# Fitting a small helical binder to a DUF4388 protein

How do you grip a surface that is oily and polar at once? On our target, a DUF4388 domain-containing protein from Cyanobacteriota, aromatic and aliphatic side chains share a helical site with lysine, glutamine and arginine. A binder must cover the hydrocarbon while finding partners for any polar groups it cuts off from water.

The target sequence: MKQENELPFGSDILADLQRGKLMIVNARKRNGLILYKDFHAEFAGPGSAVGGSFDMACQRVLPVGNFSLLEPESDEDRQKAYLIRRQWIRFTKQVTDEPQPIQRAQKILTQFEAFFDAQTVAQMPDEAFARLVGVLPQTVHMVRRSGGDSDGSRR

The starting binder, 64 residues long: MSLKERLMKAMLAAAEGSKEAIKEFPALEKEQDIKELEALLKKYEAQGNEEKAEQARRDIARLQ

This is the structural model for those sequences.
């Protein structure tokens, strides 16, 4: 049995976002939604608001992890979810302060691996990470192929 | 625990209904703001941009 306000399996997430529906990423699951926009992407982690006027321009979505969406049940739910979405955006923005593209790609991959796990990250396309931190997909591909482990031989 | 880890923990607890986590969040965001301003200050000092460096110093002082 699903949570009372959990959205039905198979709902059209993108259509709902484009019409401005407000939804919340389930805070009780290790999950999130990648929102592809014109030239970038955003990550909405657990508890984040998605939709509303801010996400009407979303062009494509990528669910990550044990993905689940809830309908907000109060104004308090909406306000908390916006605060949480803002903080997930700030976490990603901190990565973009790194000026070197290779370092941005490494940093976002490391952060996602710490939050989710290596298997989940391995299944995410290079383009998702590239759009999150403003690098080329080839940059992400190079970092994943070389693996941080090969540099661990310094000693 | 790092500031990022503290923010993430508070954020998830708030989403699950913790009123204490919601109350705590502004102080954690202020700490995050100060850290970001300190990084900018260091950048502006390295560039010799005294006008922006001084603005960053005033902004940090205002938050503390």

Every structure and binding effect here is computed, and none is measured. Each mutant is made from the working design, the best so far, and compared with it.

## The arginine edge

Is D33S, in the binder's second helix, a change I'd regret ordering?

Result: Probably; predicted binding gets worse. Binder D33 forms a salt bridge with target R90, and the serine mutant has no reliable modelled placement. Serine is shorter and uncharged, so the charge pair may matter in this starting context.

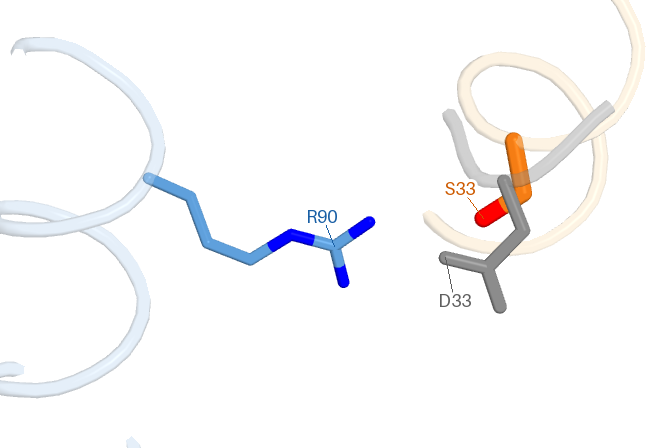
D33S laid onto the earlier design's pose beside target R90, with the old side chain gray, the new one orange and target residues blue. In every panel, a dashed line is a polar contact in that particular model; the discussion ignores those that don't recur across predictions.

## The first helix and the hydrophobic patch

Weaker or stronger: the binder with M11F, in its first helix?

Result: Weaker, by prediction. Binder M11 nestles against target I84, Q87, W88 and F91, whereas the mutant's contacts are uncertain. A rigid ring may not fit where flexible methionine does.

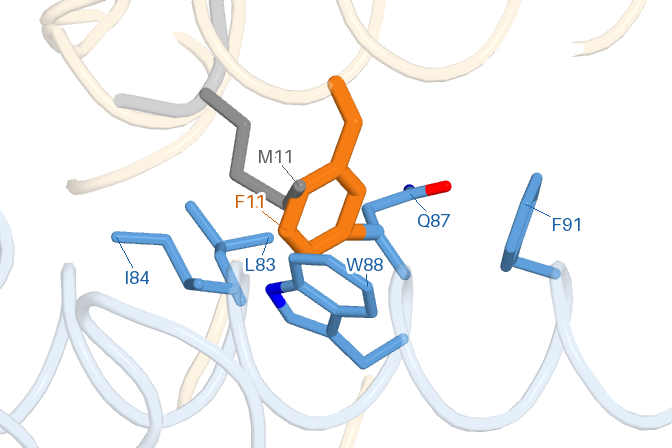
M11F with target L83, I84, Q87, W88 and F91.

Does the M11V mutant lose affinity for the target?

Result: Yes, predicted affinity is lost. No dependable arrangement emerges, but short, branched valine plausibly cannot span the patch that methionine covers.

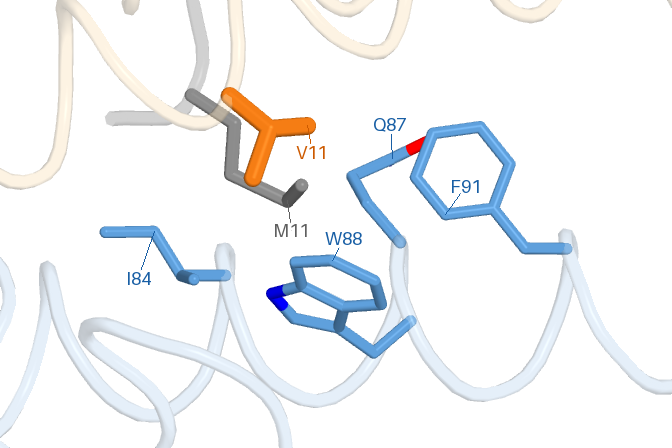
M11V with target I84, Q87, W88 and F91.

Does a mutant with L12I and A15I, both in the first helix, bind more tightly than the working design?

Result: No, it is expected to bind less tightly. Binder L12 rests on target P46, while binder A15 grazes target A27, G47, K80 and I84. The mutant cannot be placed with confidence, and either change could be responsible.

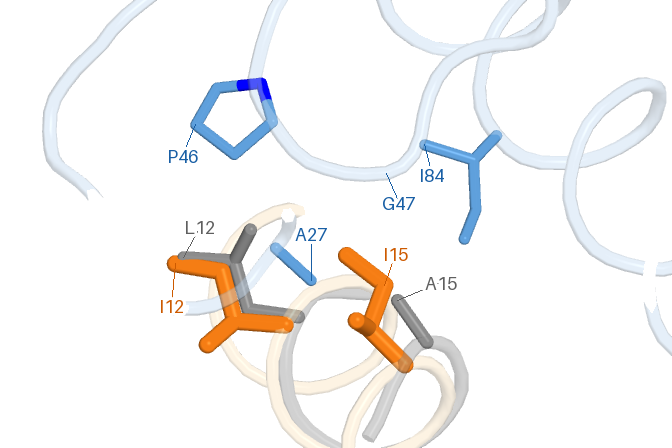
A15I and L12I laid onto the earlier pose, with target A27, P46, G47 and I84.

Would I regret ordering A15V on its own?

Result: Probably; computed binding worsens. Alanine's light contacts might look like an invitation to add bulk, yet valine leaves the docking uncertain. The space may be tight, and valine, like isoleucine, suits a helix less well than alanine.

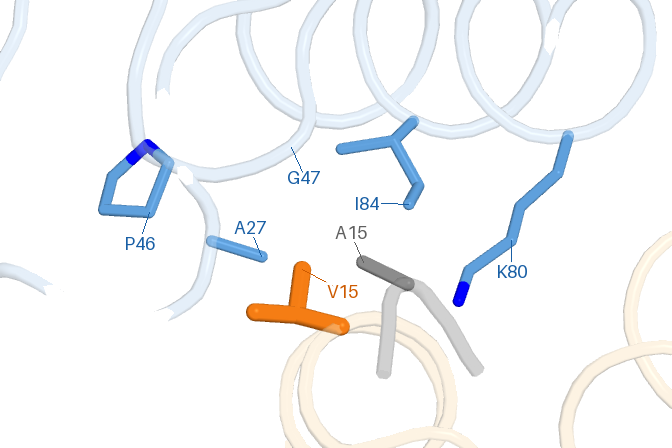
A15V with target A27, P46, G47, K80 and I84.

## The face formed by two helices

Weaker or stronger: the binder with E29N, in the second helix?

Result: Stronger, in the prediction. Binder E29 forms a salt bridge with target R86. Asparagine instead hydrogen-bonds to target Q87 and R90, with a backbone hydrogen bond and close packing at R90 as well. Its shorter amide, both donor and acceptor, seems better matched to these neighbours. We carry E29N forward.

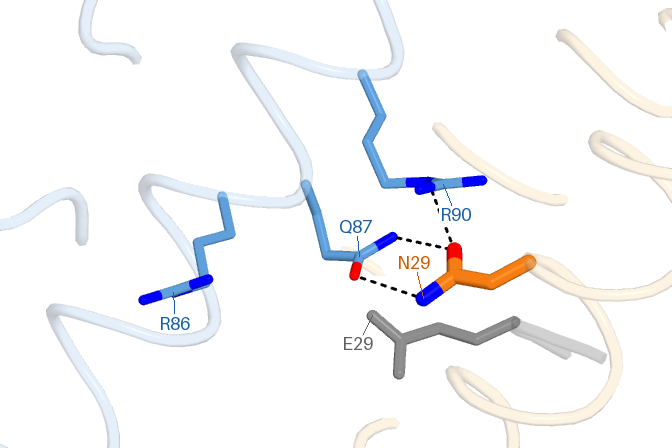
E29N with target R86, Q87 and R90.

Does the mutant combining A14W and F25N lose affinity?

Result: Yes, the predicted loss is large. Binder A14, in the first helix, lies against target I84, and binder F25, in the second, against target Q87. The mutant has no trustworthy placement. Tryptophan may crowd the interface, or losing the phenyl ring may leave a gap; we cannot separate the two.

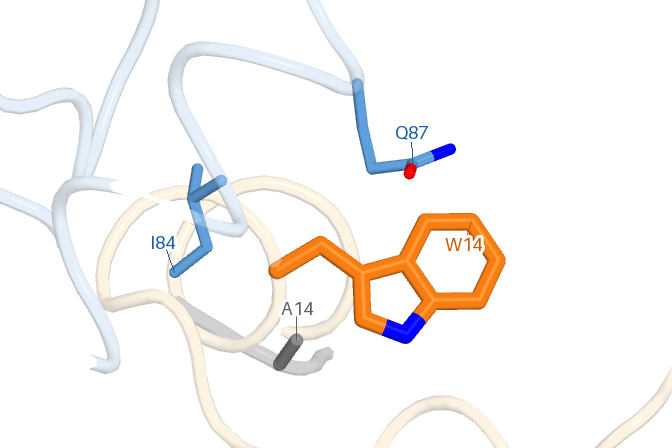
A14W laid onto the earlier pose, with target I84 and Q87.

With M8Y and G17W, does the binder hold on more tightly than the working design?

Result: No, far less tightly, as modelled. Binder M8, in the first helix, leans on target W88 and F91, and binder G17, in a loop, brushes target K80. The new contacts are unresolved. Either ring could be too bulky, and replacing glycine could also strain the loop.

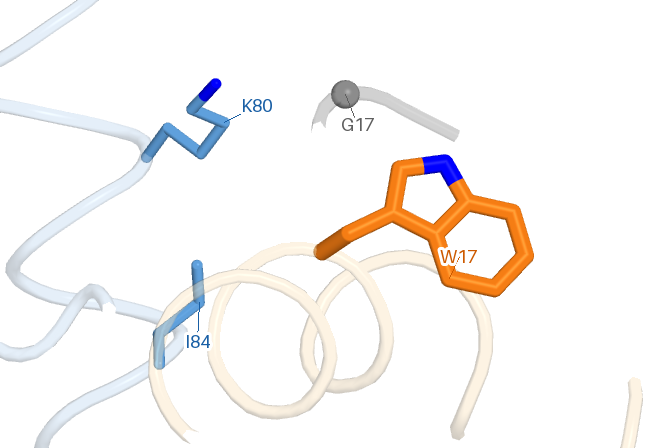
G17W laid onto the earlier pose, with target K80 and I84.

Is M11Q an order I'd regret?

Result: Probably; predicted binding gets much worse. In the working design, M11 meets target Q87, W88 and F91, while the mutant finds no convincing position. Glutamine has roughly methionine's reach, which suggests that the patch needs nonpolar character as well as length.

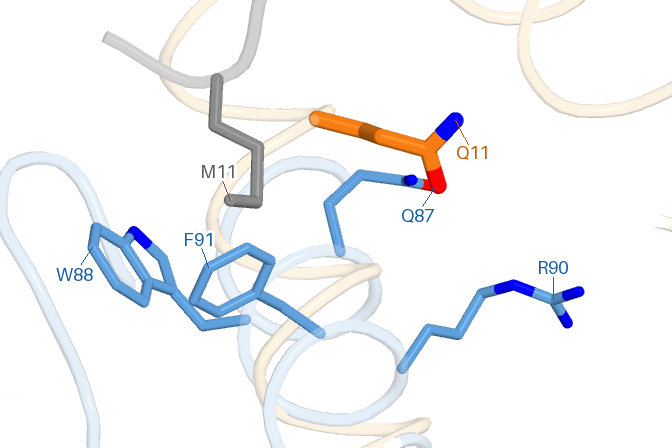
M11Q laid onto the earlier pose, with target Q87, W88, R90 and F91.

Weaker or stronger: the binder with F25M?

Result: Much weaker, by computation. Binder F25 lies against target Q87, and with methionine the complex becomes uncertain. Since methionine is also hydrophobic, the broad, flat ring is probably what counts, a reading consistent with the mutant containing F25N.

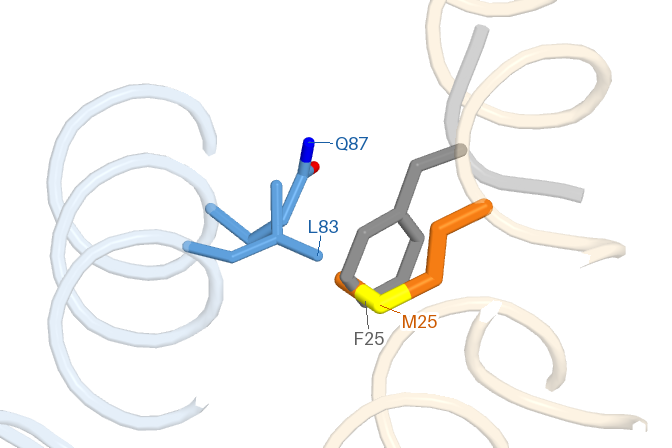
F25M with target L83 and Q87.

Does pairing M11I with N29T cost affinity?

Result: Yes, a great deal of predicted affinity is lost. The changes alter both binder M11, on the target's aromatic patch, and binder N29, hydrogen-bonded to target Q87 and R90. No new contacts can be assigned reliably. Both replacements branch near the backbone and may reach poorly, but neither is tested alone.

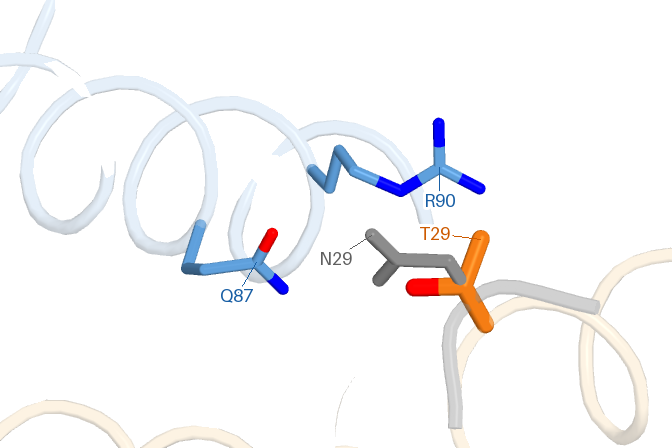
N29T laid onto the earlier pose, with target Q87 and R90.

Does the mutant with L7M and D33E bind more tightly than the working design?

Result: No, it is predicted to bind far less tightly. Binder L7, in the first helix, skims target Q87, F91 and Q94, and binder D33 pairs with target R90. Both changes conserve the chemistry, yet the mutant lacks a credible docking. The contacts do not explain so large a loss.

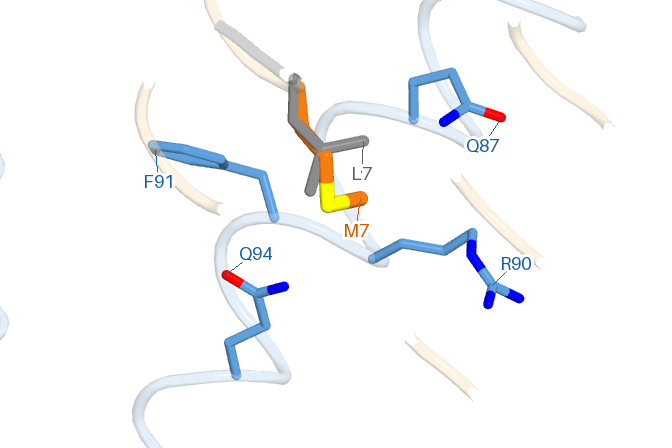
L7M laid onto the earlier pose, with target Q87, R90, F91 and Q94.

## The rim and the supporting scaffold

Would I regret ordering P26L, in the second helix?

Result: No, predicted binding improves greatly. Binder P26 has no lasting contact with the target, and leucine only brushes target L83, which seems too little to explain the gain. Proline lacks the backbone NH used in helical hydrogen bonding, so replacing it may steady the helix that presents binder F25 and N29. P26L joins E29N in the working design.

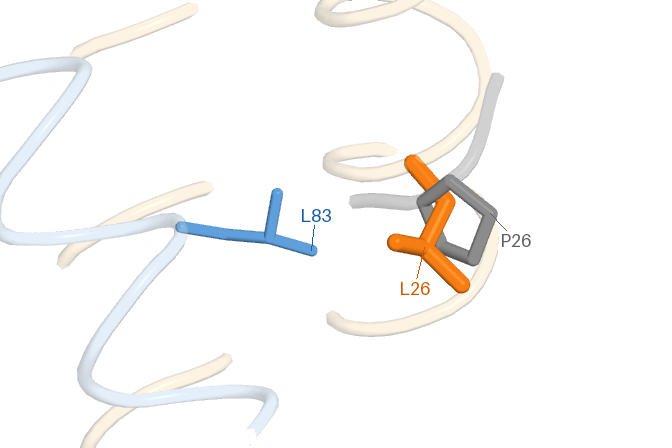
P26L beside target L83, with the old binder laid onto the new pose.

Weaker or stronger: the binder with K4R, in the first helix?

Result: Neither; predicted binding is about the same. Binder K4 rests against target F91. Arginine keeps that contact and adds packing and a hydrogen bond with target Q111, perhaps offset by the cost of shedding water. We keep lysine.

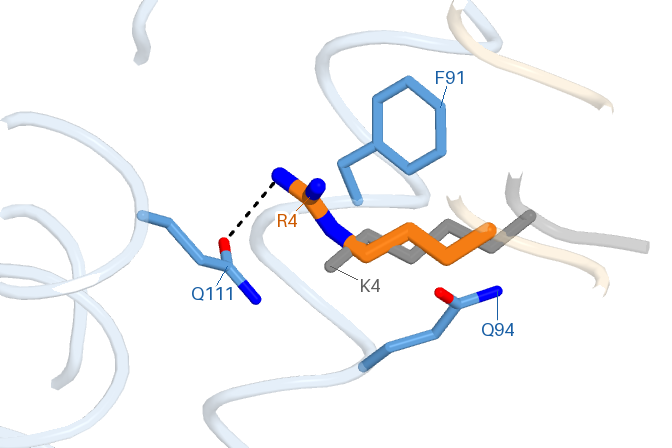
K4R with target F91, Q94 and Q111.

Does E51R, in the third helix, cost the binder affinity?

Result: No, computed affinity is roughly preserved. Neither side chain makes steady contact with the target, which probably explains why reversing the charge matters so little. Glutamate stays.

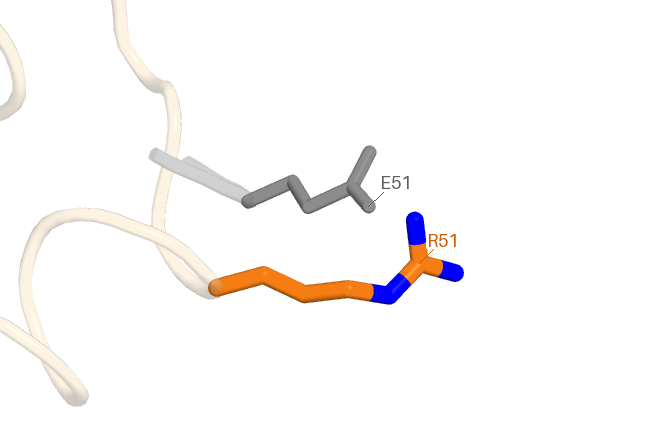
E51R, with no target residue close enough to be drawn.

Does the G17S mutant bind more tightly than the working design?

Result: No, far less tightly, by prediction. Binder G17 only grazes target K80, yet serine leaves the binder without a reliable placement. The loop may need backbone angles or a tight clearance that glycine allows, which would also fit the mutant containing G17W.

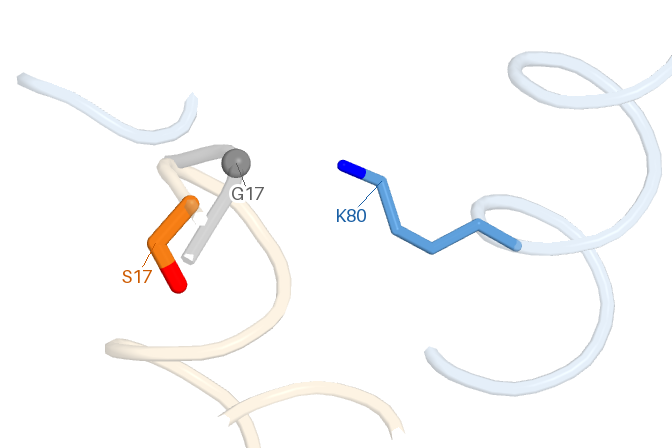
G17S with target K80.

Would I regret ordering I22L together with D33S, both in the second helix?

Result: No, predicted binding improves, and we keep both. Binder L22 lies against target K80, as isoleucine does. Binder D33, by now salt-bridged to target R86 and R90, gives way to a serine that hydrogen-bonds to R90. Elsewhere, binder F25 loses contact with target I84, and binder N29 loses a hydrogen bond to target R86.

These contacts do not account for the gain. Recall that D33S alone weakens predicted binding in the starting design. Perhaps E29N and P26L make the charge dispensable, or perhaps I22L outweighs its loss. Neither new change can take the credit alone.

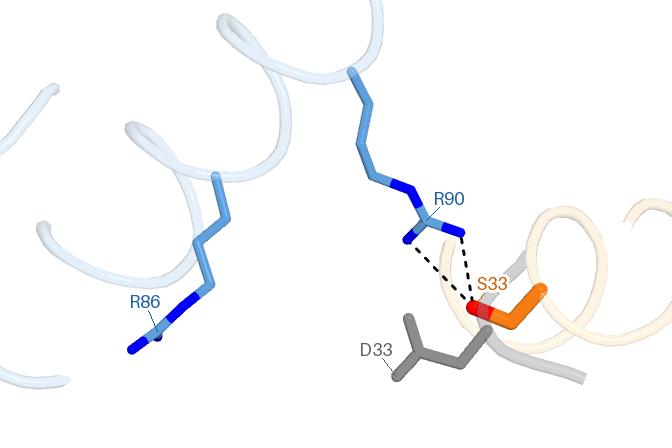
D33S with target R86 and R90.

## The whole interface

The best design carries I22L, P26L, E29N and D33S. It is predicted to bind far better than the start, with a confidently modelled interface.

Its sequence: MSLKERLMKAMLAAAEGSKEALKEFLALNKEQSIKELEALLKKYEAQGNEEKAEQARRDIARLQ

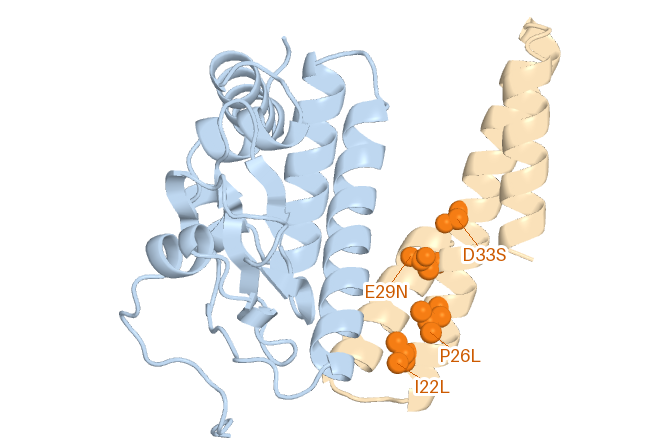
The whole final complex, with the target pale blue, the binder pale orange and the side chains that differ from the start as orange spheres.

So what does this target want? On the binder's first helix, the predictions favor flexible, nonpolar cover for target W88 and F91. Binder M11 supplies it, flanked by L7 and M8, and aromatic, short branched or polar replacements for M11 all fare worse. Nearby, they favor a small alanine at binder position 15 and glycine in the loop at 17.

On the second helix, they favor an aromatic ring at 25 against target L83 and Q87, leucine over proline at 26, and a short amide at 29 to hydrogen-bond with target Q87. Binder L22 meets target K80, while binder Q32, S33 and E36 surround target R90, with E36 supplying the salt bridge. Serine at 33 is supported only alongside the other retained changes.

The predictions argue against adding bulk merely because a contact looks light, and against assuming that a similar side chain will serve equally well. They favor a closely fitted hydrophobic centre, with polar partners for the target's glutamines and arginine along a proline-free helix.